# A minibinder against a bacterial glutamine amidotransferase domain-containing protein

Target sequence: MAAQEVLCFARSLPCTSSNIEVFDLLSGAPSTLALKRTDVVLIGGSGEHSVVRGGPWLSRALDTMTELYAKSRPTFASCWGFQAMAQALGGTVVTDRDRAEVGTAWVELTHDGEADPVFGPLGKRFRVPIGHEDVVTQIPKSARLLASSDLVENQAFVFLDKPIYATQFHPELNRADLVARLTKYTEYLPLTGHKSIKEFEDSTPETPESESILPRFLKEVLGD

Starting binder: MPFTPEEERRNARLRARFRELLRANGIDVPPEGERYEGKINITVIYDDGDVDDWARLIIRLLRR

Modelled complex:
């Protein structure tokens, strides 16, 4: 089962909680020295802050993305991090509520996605946890598109010859996490098309392919 | 580029929440500020709204 494969990958991760540092980009940026000591960067975010609207925090966040890119630091960026990475490196991000996706969505690998060592093993088409109202309409020129949904072309990319991946969807969430997230943010429930959390939960599938992405990325960049 | 006092408090709160979740799930959490040699170092970057989600991912990755 895919969930057991994810756990097996996790068991080979050679770190402890002491090796994990956490930063809130809204409150500042990791120093250059902190990033230099870091072997892998994971970037996420919520929908409450928008790359499109910006704010005083944005330039620090974009500078961090540019430093990760310039130094080829292994990085996986999810949702908000996907948009920030795109914006920092020459992409375009817009608010487009007609293309909002909340709940799960089908994504399909591109030709480059099928050839990619992290995405290729997932199969051509799979379900992903997703939640956004802003979309990347143009990925950076230095990136290859890996996956698309019917509604949103740009769902995942990797930078050419760099270990830096980004997804609009949330490979960090399993089914239970997605349900818990909607319970916390019930105002987004109508965008799922369901009337209640229970109805959403009953209709929400497991997402084993998506859940394997981060363990596969870690294995790829850490050289297992 | 120093953090404001409010930014320092927010970062400290998020780190405390993350460490609390790890402990609640049986993950050994050493004193804050300790450094580690010879291990893979991971930096997680997010805004306040996602700390629980990323903590759950990390817990799954650390459990053996």
């Amino acid at each position: 089962m895919a969930a057991q494969e994810v756990l097996c990958f996790a068991r080979s991760l050679p770190c402890t909680s002491s090796n994990i540092e956490v930063f809130d980009l809204l409150s500042g940026a990791p120093s250059t020295l902190a990033l230099k000591r870091t072997d892998v960067v994971l970037i996420g975010g919520s929908g409450e802050h928008s790359v499109v609207r910006g704010g005083p925090w944005l330039s620090r966040a974009l500078d961090t993305m540019t430093e990760l890119y310039a130094k080829s630091r292994p990085t996986f960026a999810s949702c908000w991090g996907f948009q920030a990475m795109a914006q920092a490196l020459g992409g375009t991000v817009v608010t487009d509520r007609d293309r909002a996706e909340v709940g799960t969505a089908w994504v399909e690998l591109t030709h480059d996605g099928e050839a990619d060592p992290v995405f290729g093993p997932l199969g051509k088409r799979f379900r992903v946890p997703i939640g956004h109202e802003d979309v990347v309409t143009q990925i950076p020129k230095s990136a290859r598109l890996l996956a698309s949904s019917d509604l949103v072309e740009n769902q995942a990319f990797v930078f050419l010859d760099k270990p830096i991946y980004a997804t609009q969807f949330h490979p960090e969430l399993n089914r239970a996490d997605l349900v818990a997230r909607l319970t916390k943010y019930t105002e987004y429930l109508p965008l799922t098309g369901h009337k209640s959390i229970k109805e959403f939960e009953d209709s929400t599938p497991e997402t084993p392919e998506s859940e394997s992405i981060l363990p596969r990325f870690l294995k790829e960049v850490l050289g297992d | 580029m120093p953090f404001t006092p409010e930014e320092e408090r927010r970062n400290a709160r998020l780190r405390a929440r993350f460490r609390e979740l790890l402990r609640a799930n049986g993950i050994d959490v050493p004193p804050e500020g300790e450094r580690y040699e010879g291990k893979i170092n991971i930096t997680v970057i997010y805004d306040d709204g996602d700390v629980d989600d990323w903590a759950r991912l990390i817990i799954r990755l650390l459990r053996r």

In the starting model, the binder's strand, residues 41 to 46, paired with target segments N19 to L25 and D39 to G44. Its first helix lay along target I20 to S27, and its second reached target E172 to R181 and L214. All structures and changes in binding described here were predicted, not measured.

Each mutant was compared with its parent, the best design up to that point. Mutated positions always belong to the binder, and target residues are marked as such.

## The strand and its surroundings

The first mutant combined I to P at position 40 with Y to F at position 46. I40 had touched target P14, D39 and L222, and Y46 target V22 and G44. The complex was predicted to form far more readily, and this mutant became the parent. P40 retained only target L222, while F46 kept the tyrosine's contacts. Proline may have stiffened the approach to the strand, but neither mutation was tested alone.

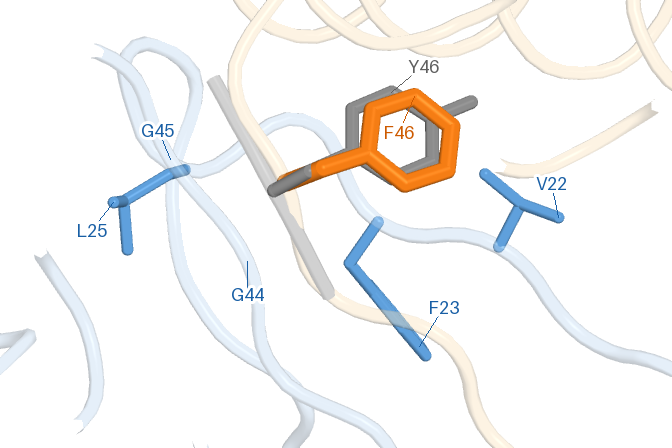
Y to F at position 46 near target V22 and G44, with the old side chain gray, the new one orange and target residues blue. Each close-up shows one of several predicted models, with close polar atoms joined by dashes; only those that persist from model to model count as bonds in the text.

T to L at position 43 came with D to A at position 47. T43 had hydrogen-bonded to target T38, and D47 to target S46 and H49. The prediction was a probable impairment. L43 rested against target E21, P30 and T38, and A47 against target W80, apparently without compensating for the lost hydrogen bonds.

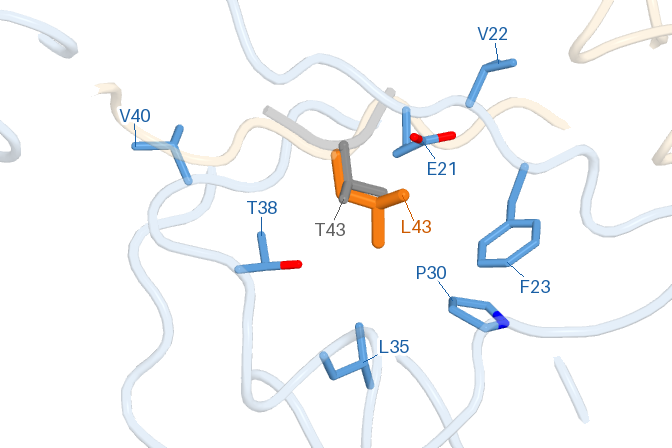
T to L at position 43, beside target E21, P30 and T38.

P to K at position 30 accompanied D to G at position 53. P30 had grazed target S18 and N19, while D53 touched target L173 and formed a salt bridge with target R181. The pair was a predicted loss for binding. Neither replacement held a lasting contact, and glycine may also have loosened the second helix.

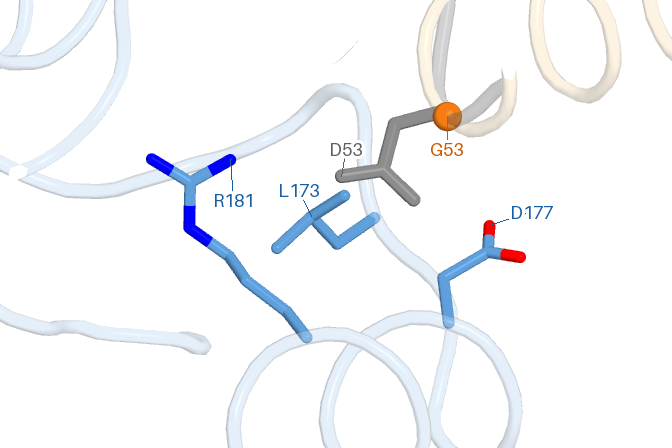
D to G at position 53, near target L173, D177 and R181.

R to W at position 15 was paired with W to V at position 54. R15 had touched target V22, and W54 target L42, I43, G44 and E172. The computed consequence was greatly weakened binding. W15 spread over target I20 to V22, but V54 lost touch with the target, probably leaving a gap where the indole had been.

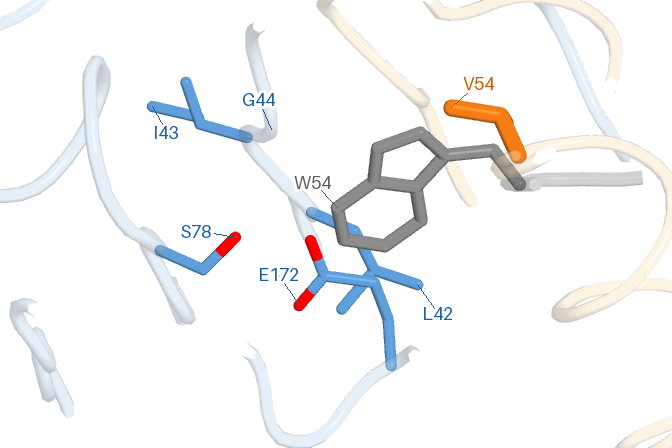
W to V at position 54, near target L42, G44 and E172.

G to T at position 26 came with D to L at position 47. G26 had brushed target T16, and D47 had bonded to target S46 and H49. Predicted affinity went down. T26 remained peripheral, while L47 reached target L25, W57 and W80, among others. As with alanine, nonpolar contact seemed a poor substitute for aspartate's hydrogen bonds.

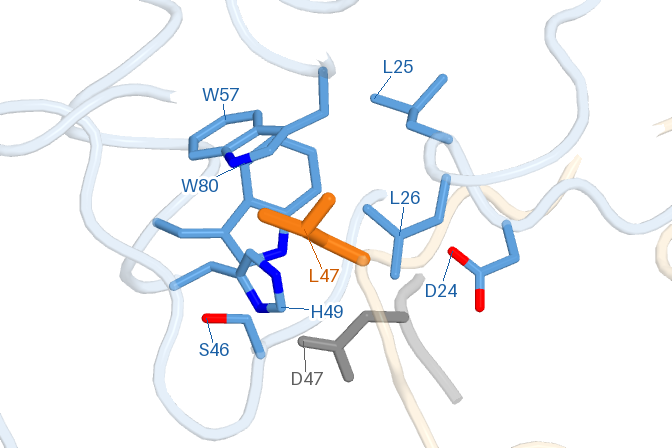
D to L at position 47, among target S46, H49, W57 and W80.

## The helices and the ends of the strand

L to E at position 61 altered a contact with target P215. The modelled complex formed far less readily. E61 still touched that proline, so the likely cost was placing a charge against a nonpolar surface.

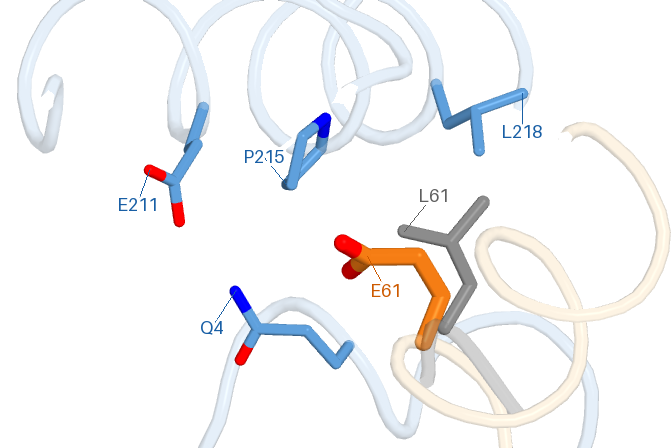
L to E at position 61, near target P215 and L218.

Another mutant carried E to H at position 37, N to M at position 41 and D to N at position 48. Only N41 had been firmly engaged, its side chain bonding to target N19 and the backbone of target R37. A large impairment was predicted. H37 and N48 stayed uninvolved or marginal, while M41 kept the strand pairing but lost both side-chain bonds, a plausible contributor.

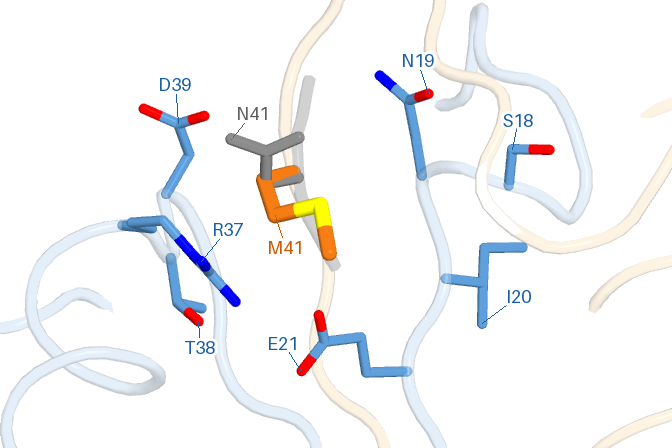
N to M at position 41, among target N19, R37 and D39.

F to H at position 3 accompanied F to D at position 18. F3 had lain against target G28 and A29, and F18 against target I20 and V22. Together they were a large predicted loss for binding. The binder shifted, H3 keeping only target G28 and D18 only target V22. A carboxylate probably suited that hydrophobic patch poorly.

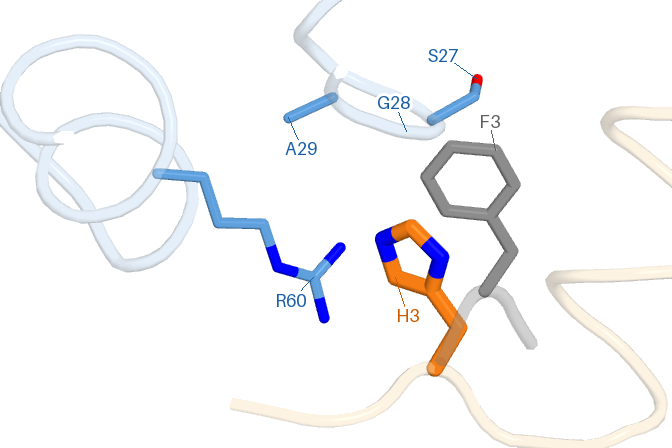
F to H at position 3, beside target G28 and A29.

## The loops and neighbouring side chains

D to S at position 50 replaced a residue that bonded to the backbone of target G45 and paired with target R181. The predicted consequence was strengthened binding, and the mutation was carried forward. S50 kept the hydrogen bond without the salt bridge. The contacts did not explain the gain, though serine may have been easier to remove from water.

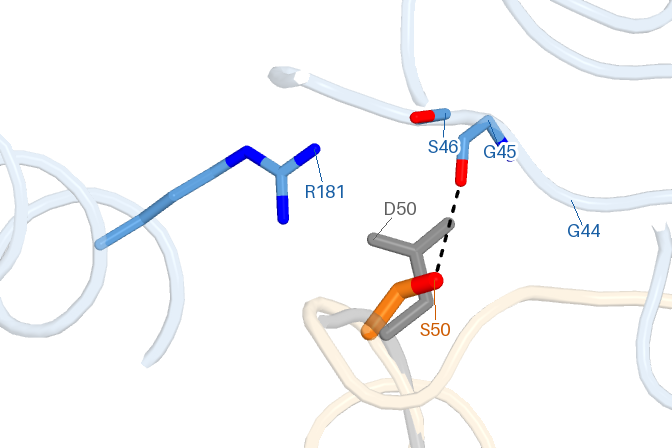
D to S at position 50, near target G45 and R181.

Next came D to E at position 28, K to Q at position 39 and V to A at position 44. D28 had contacted target T16 to S18, K39 target L13, P14, S17 and N19, and the V44 side chain target L42. Computed affinity rose, making this the parent. E28 kept its contacts, Q39 hydrogen-bonded to target S17, and A44 touched target V22. Added packing nearby suggested a better-seated strand, although no single mutation could be credited.

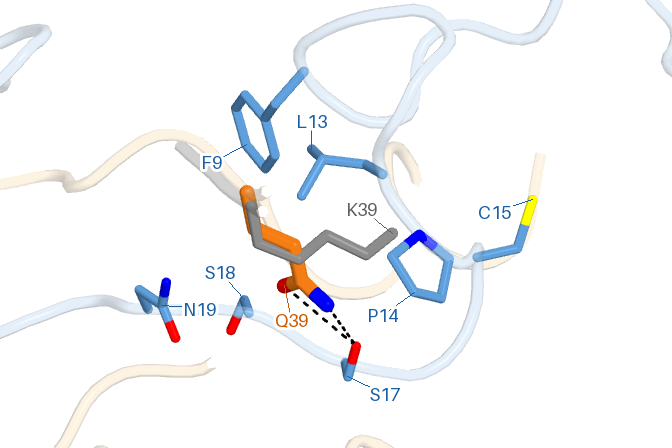
K to Q at position 39, near target L13, S17 and N19.

## The helix faces and the strand between them

L to V at position 14 came with R to L at position 15. L14 had touched target D24, and R15 had bonded to the backbone of target V22. The complex was expected to form less readily. Both replacements kept those neighbours, but L15 offered no hydrogen bond, which may have mattered.

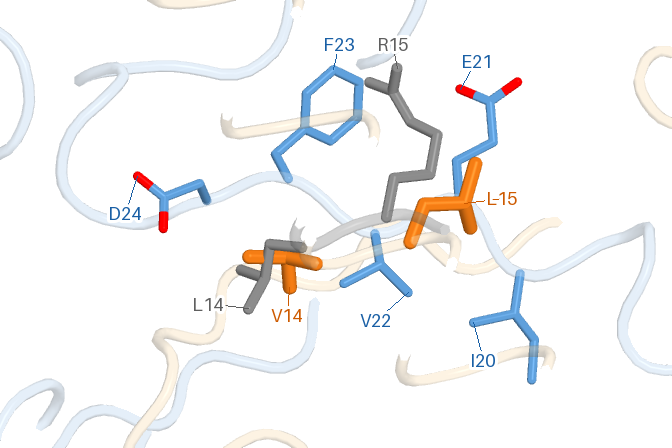
L to V at position 14 and R to L at position 15, beside target V22 and D24.

L to F at position 57 enlarged a side chain lying against target E172 and L214. The prediction was a probable wash, and the parent was retained. F57 additionally reached target P215, suggesting room for a ring but little reward.

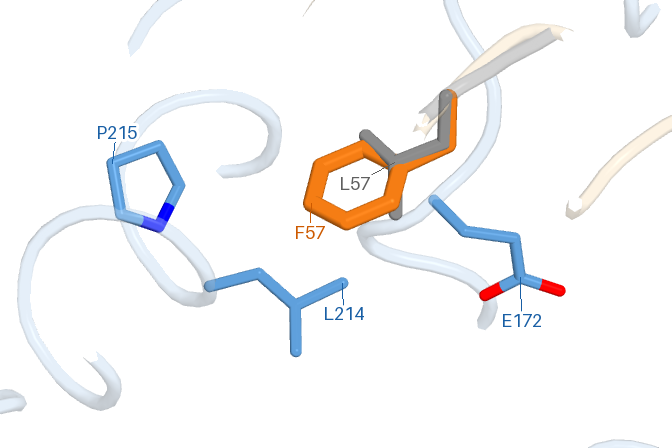
L to F at position 57, near target E172, L214 and P215.

Y to F at position 36, I to D at position 45 and G to E at position 49 were made together. Y36 had touched target S17 and N19, I45 had nestled among target L25, P30 and I43, and G49 had skimmed target S46. The combination was a severe loss for predicted binding. The binder could not be placed reliably, leaving its contacts unknown. Burying a charge at position 45 was a plausible cause.

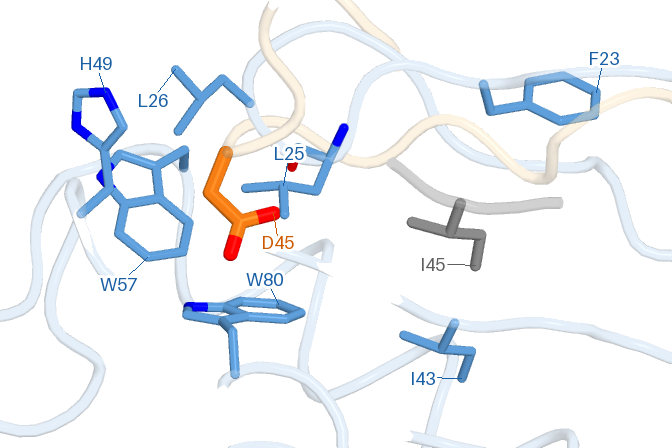
I to D at position 45, laid onto the parent's pose near target F23, L25 and I43.

N to F at position 11 accompanied I to T at position 27. N11 had bonded to the backbone of target D24, and I27 had touched target T16 and S17. Much weaker binding was the modelled consequence. F11 lay against target F23, D24 and G28, while T27 kept only target S17. Losing the asparagine's hydrogen bond probably contributed.

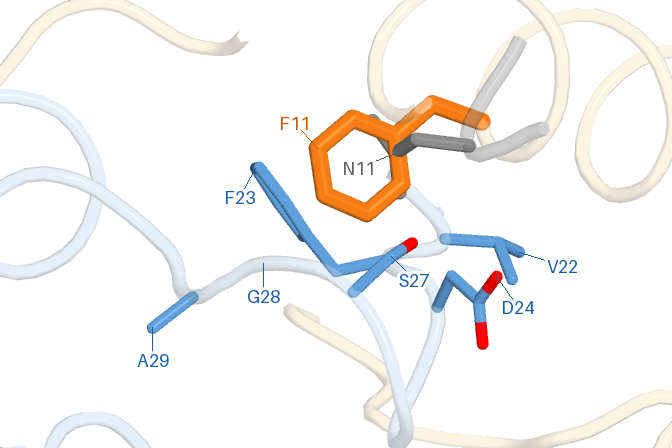
N to F at position 11, near target F23, D24 and G28.

Q to T at position 39 was combined with F to Y at position 46 and I to F at position 58. Q39 had contacted target L13 and S17, F46 target V22 and G44, and I58 target I20. Predicted affinity stayed about level, and the parent stood. T39 moved to target S18 and N19, Y46 kept its contacts, and F58 added target L42. Either ring seemed acceptable at position 46, unless opposing effects cancelled.

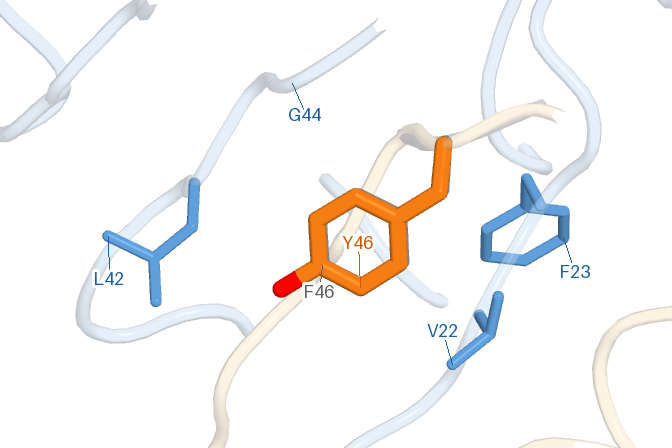
F to Y at position 46, beside target V22 and G44.

N to Y at position 11 changed the partner of the target D24 backbone, this time alone. The complex formed less readily in the prediction. Y11 touched only target F23, supporting the inference that an aromatic ring could not replace the small amide's hydrogen bond.

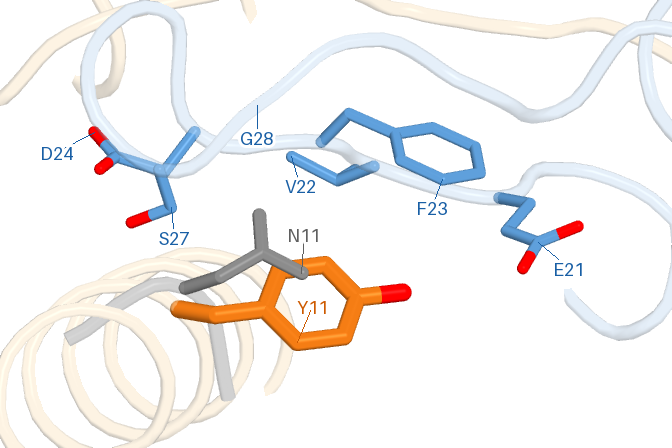
N to Y at position 11, near target F23, D24 and S27.

N to D at position 41 came with L to K at position 61. N41 had bonded to target N19 and R37, and L61 had touched target P215. The models indicated a probable large impairment. The binder shifted, K61 scarcely reached the proline, and D41 sat near the like charge of target D39. Like methionine, aspartate lost the bond to the target R37 backbone, so both mutations may have contributed.

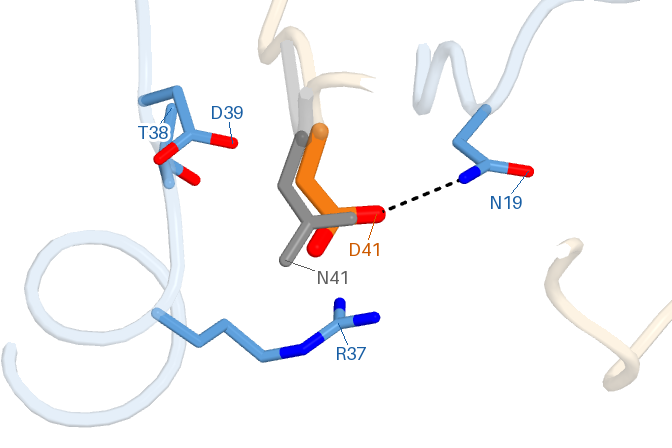
N to D at position 41, among target N19, R37 and D39.

## The whole interface

The best design carried E28, Q39, P40, A44, F46 and S50, and was predicted to bind far better than the start, with a confidently modelled interface.

Final binder: MPFTPEEERRNARLRARFRELLRANGIEVPPEGERYEGQPNITAIFDDGSVDDWARLIIRLLRR

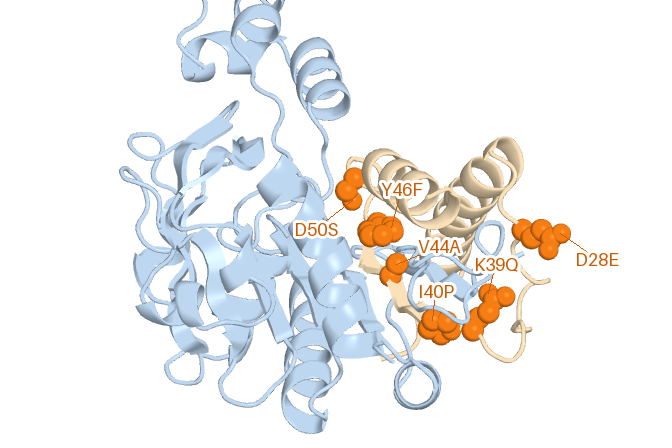
The final complex, with the target pale blue, the binder pale orange and side chains that differ from the start as orange spheres.

The predictions favored a binder strand paired along both edges, with proline at position 40, an amide at 41, threonine at 43, a small residue at 44, a hydrophobic one at 45 and an aromatic ring at 46. Around it, they favored hydrophobic F18 and W54 and polar D47 and D53. These preferences were inferred from combined mutations.

Single mutations gave firmer guidance: asparagine over tyrosine at position 11, serine over aspartate at 50, leucine over glutamate at 61, and either leucine or phenylalanine at 57. Overall, the predictions favored keeping charge away from positions 18, 45 and 61, and avoiding the exchange of hydrogen bonds for nonpolar contact at positions 11, 41, 43 and 47.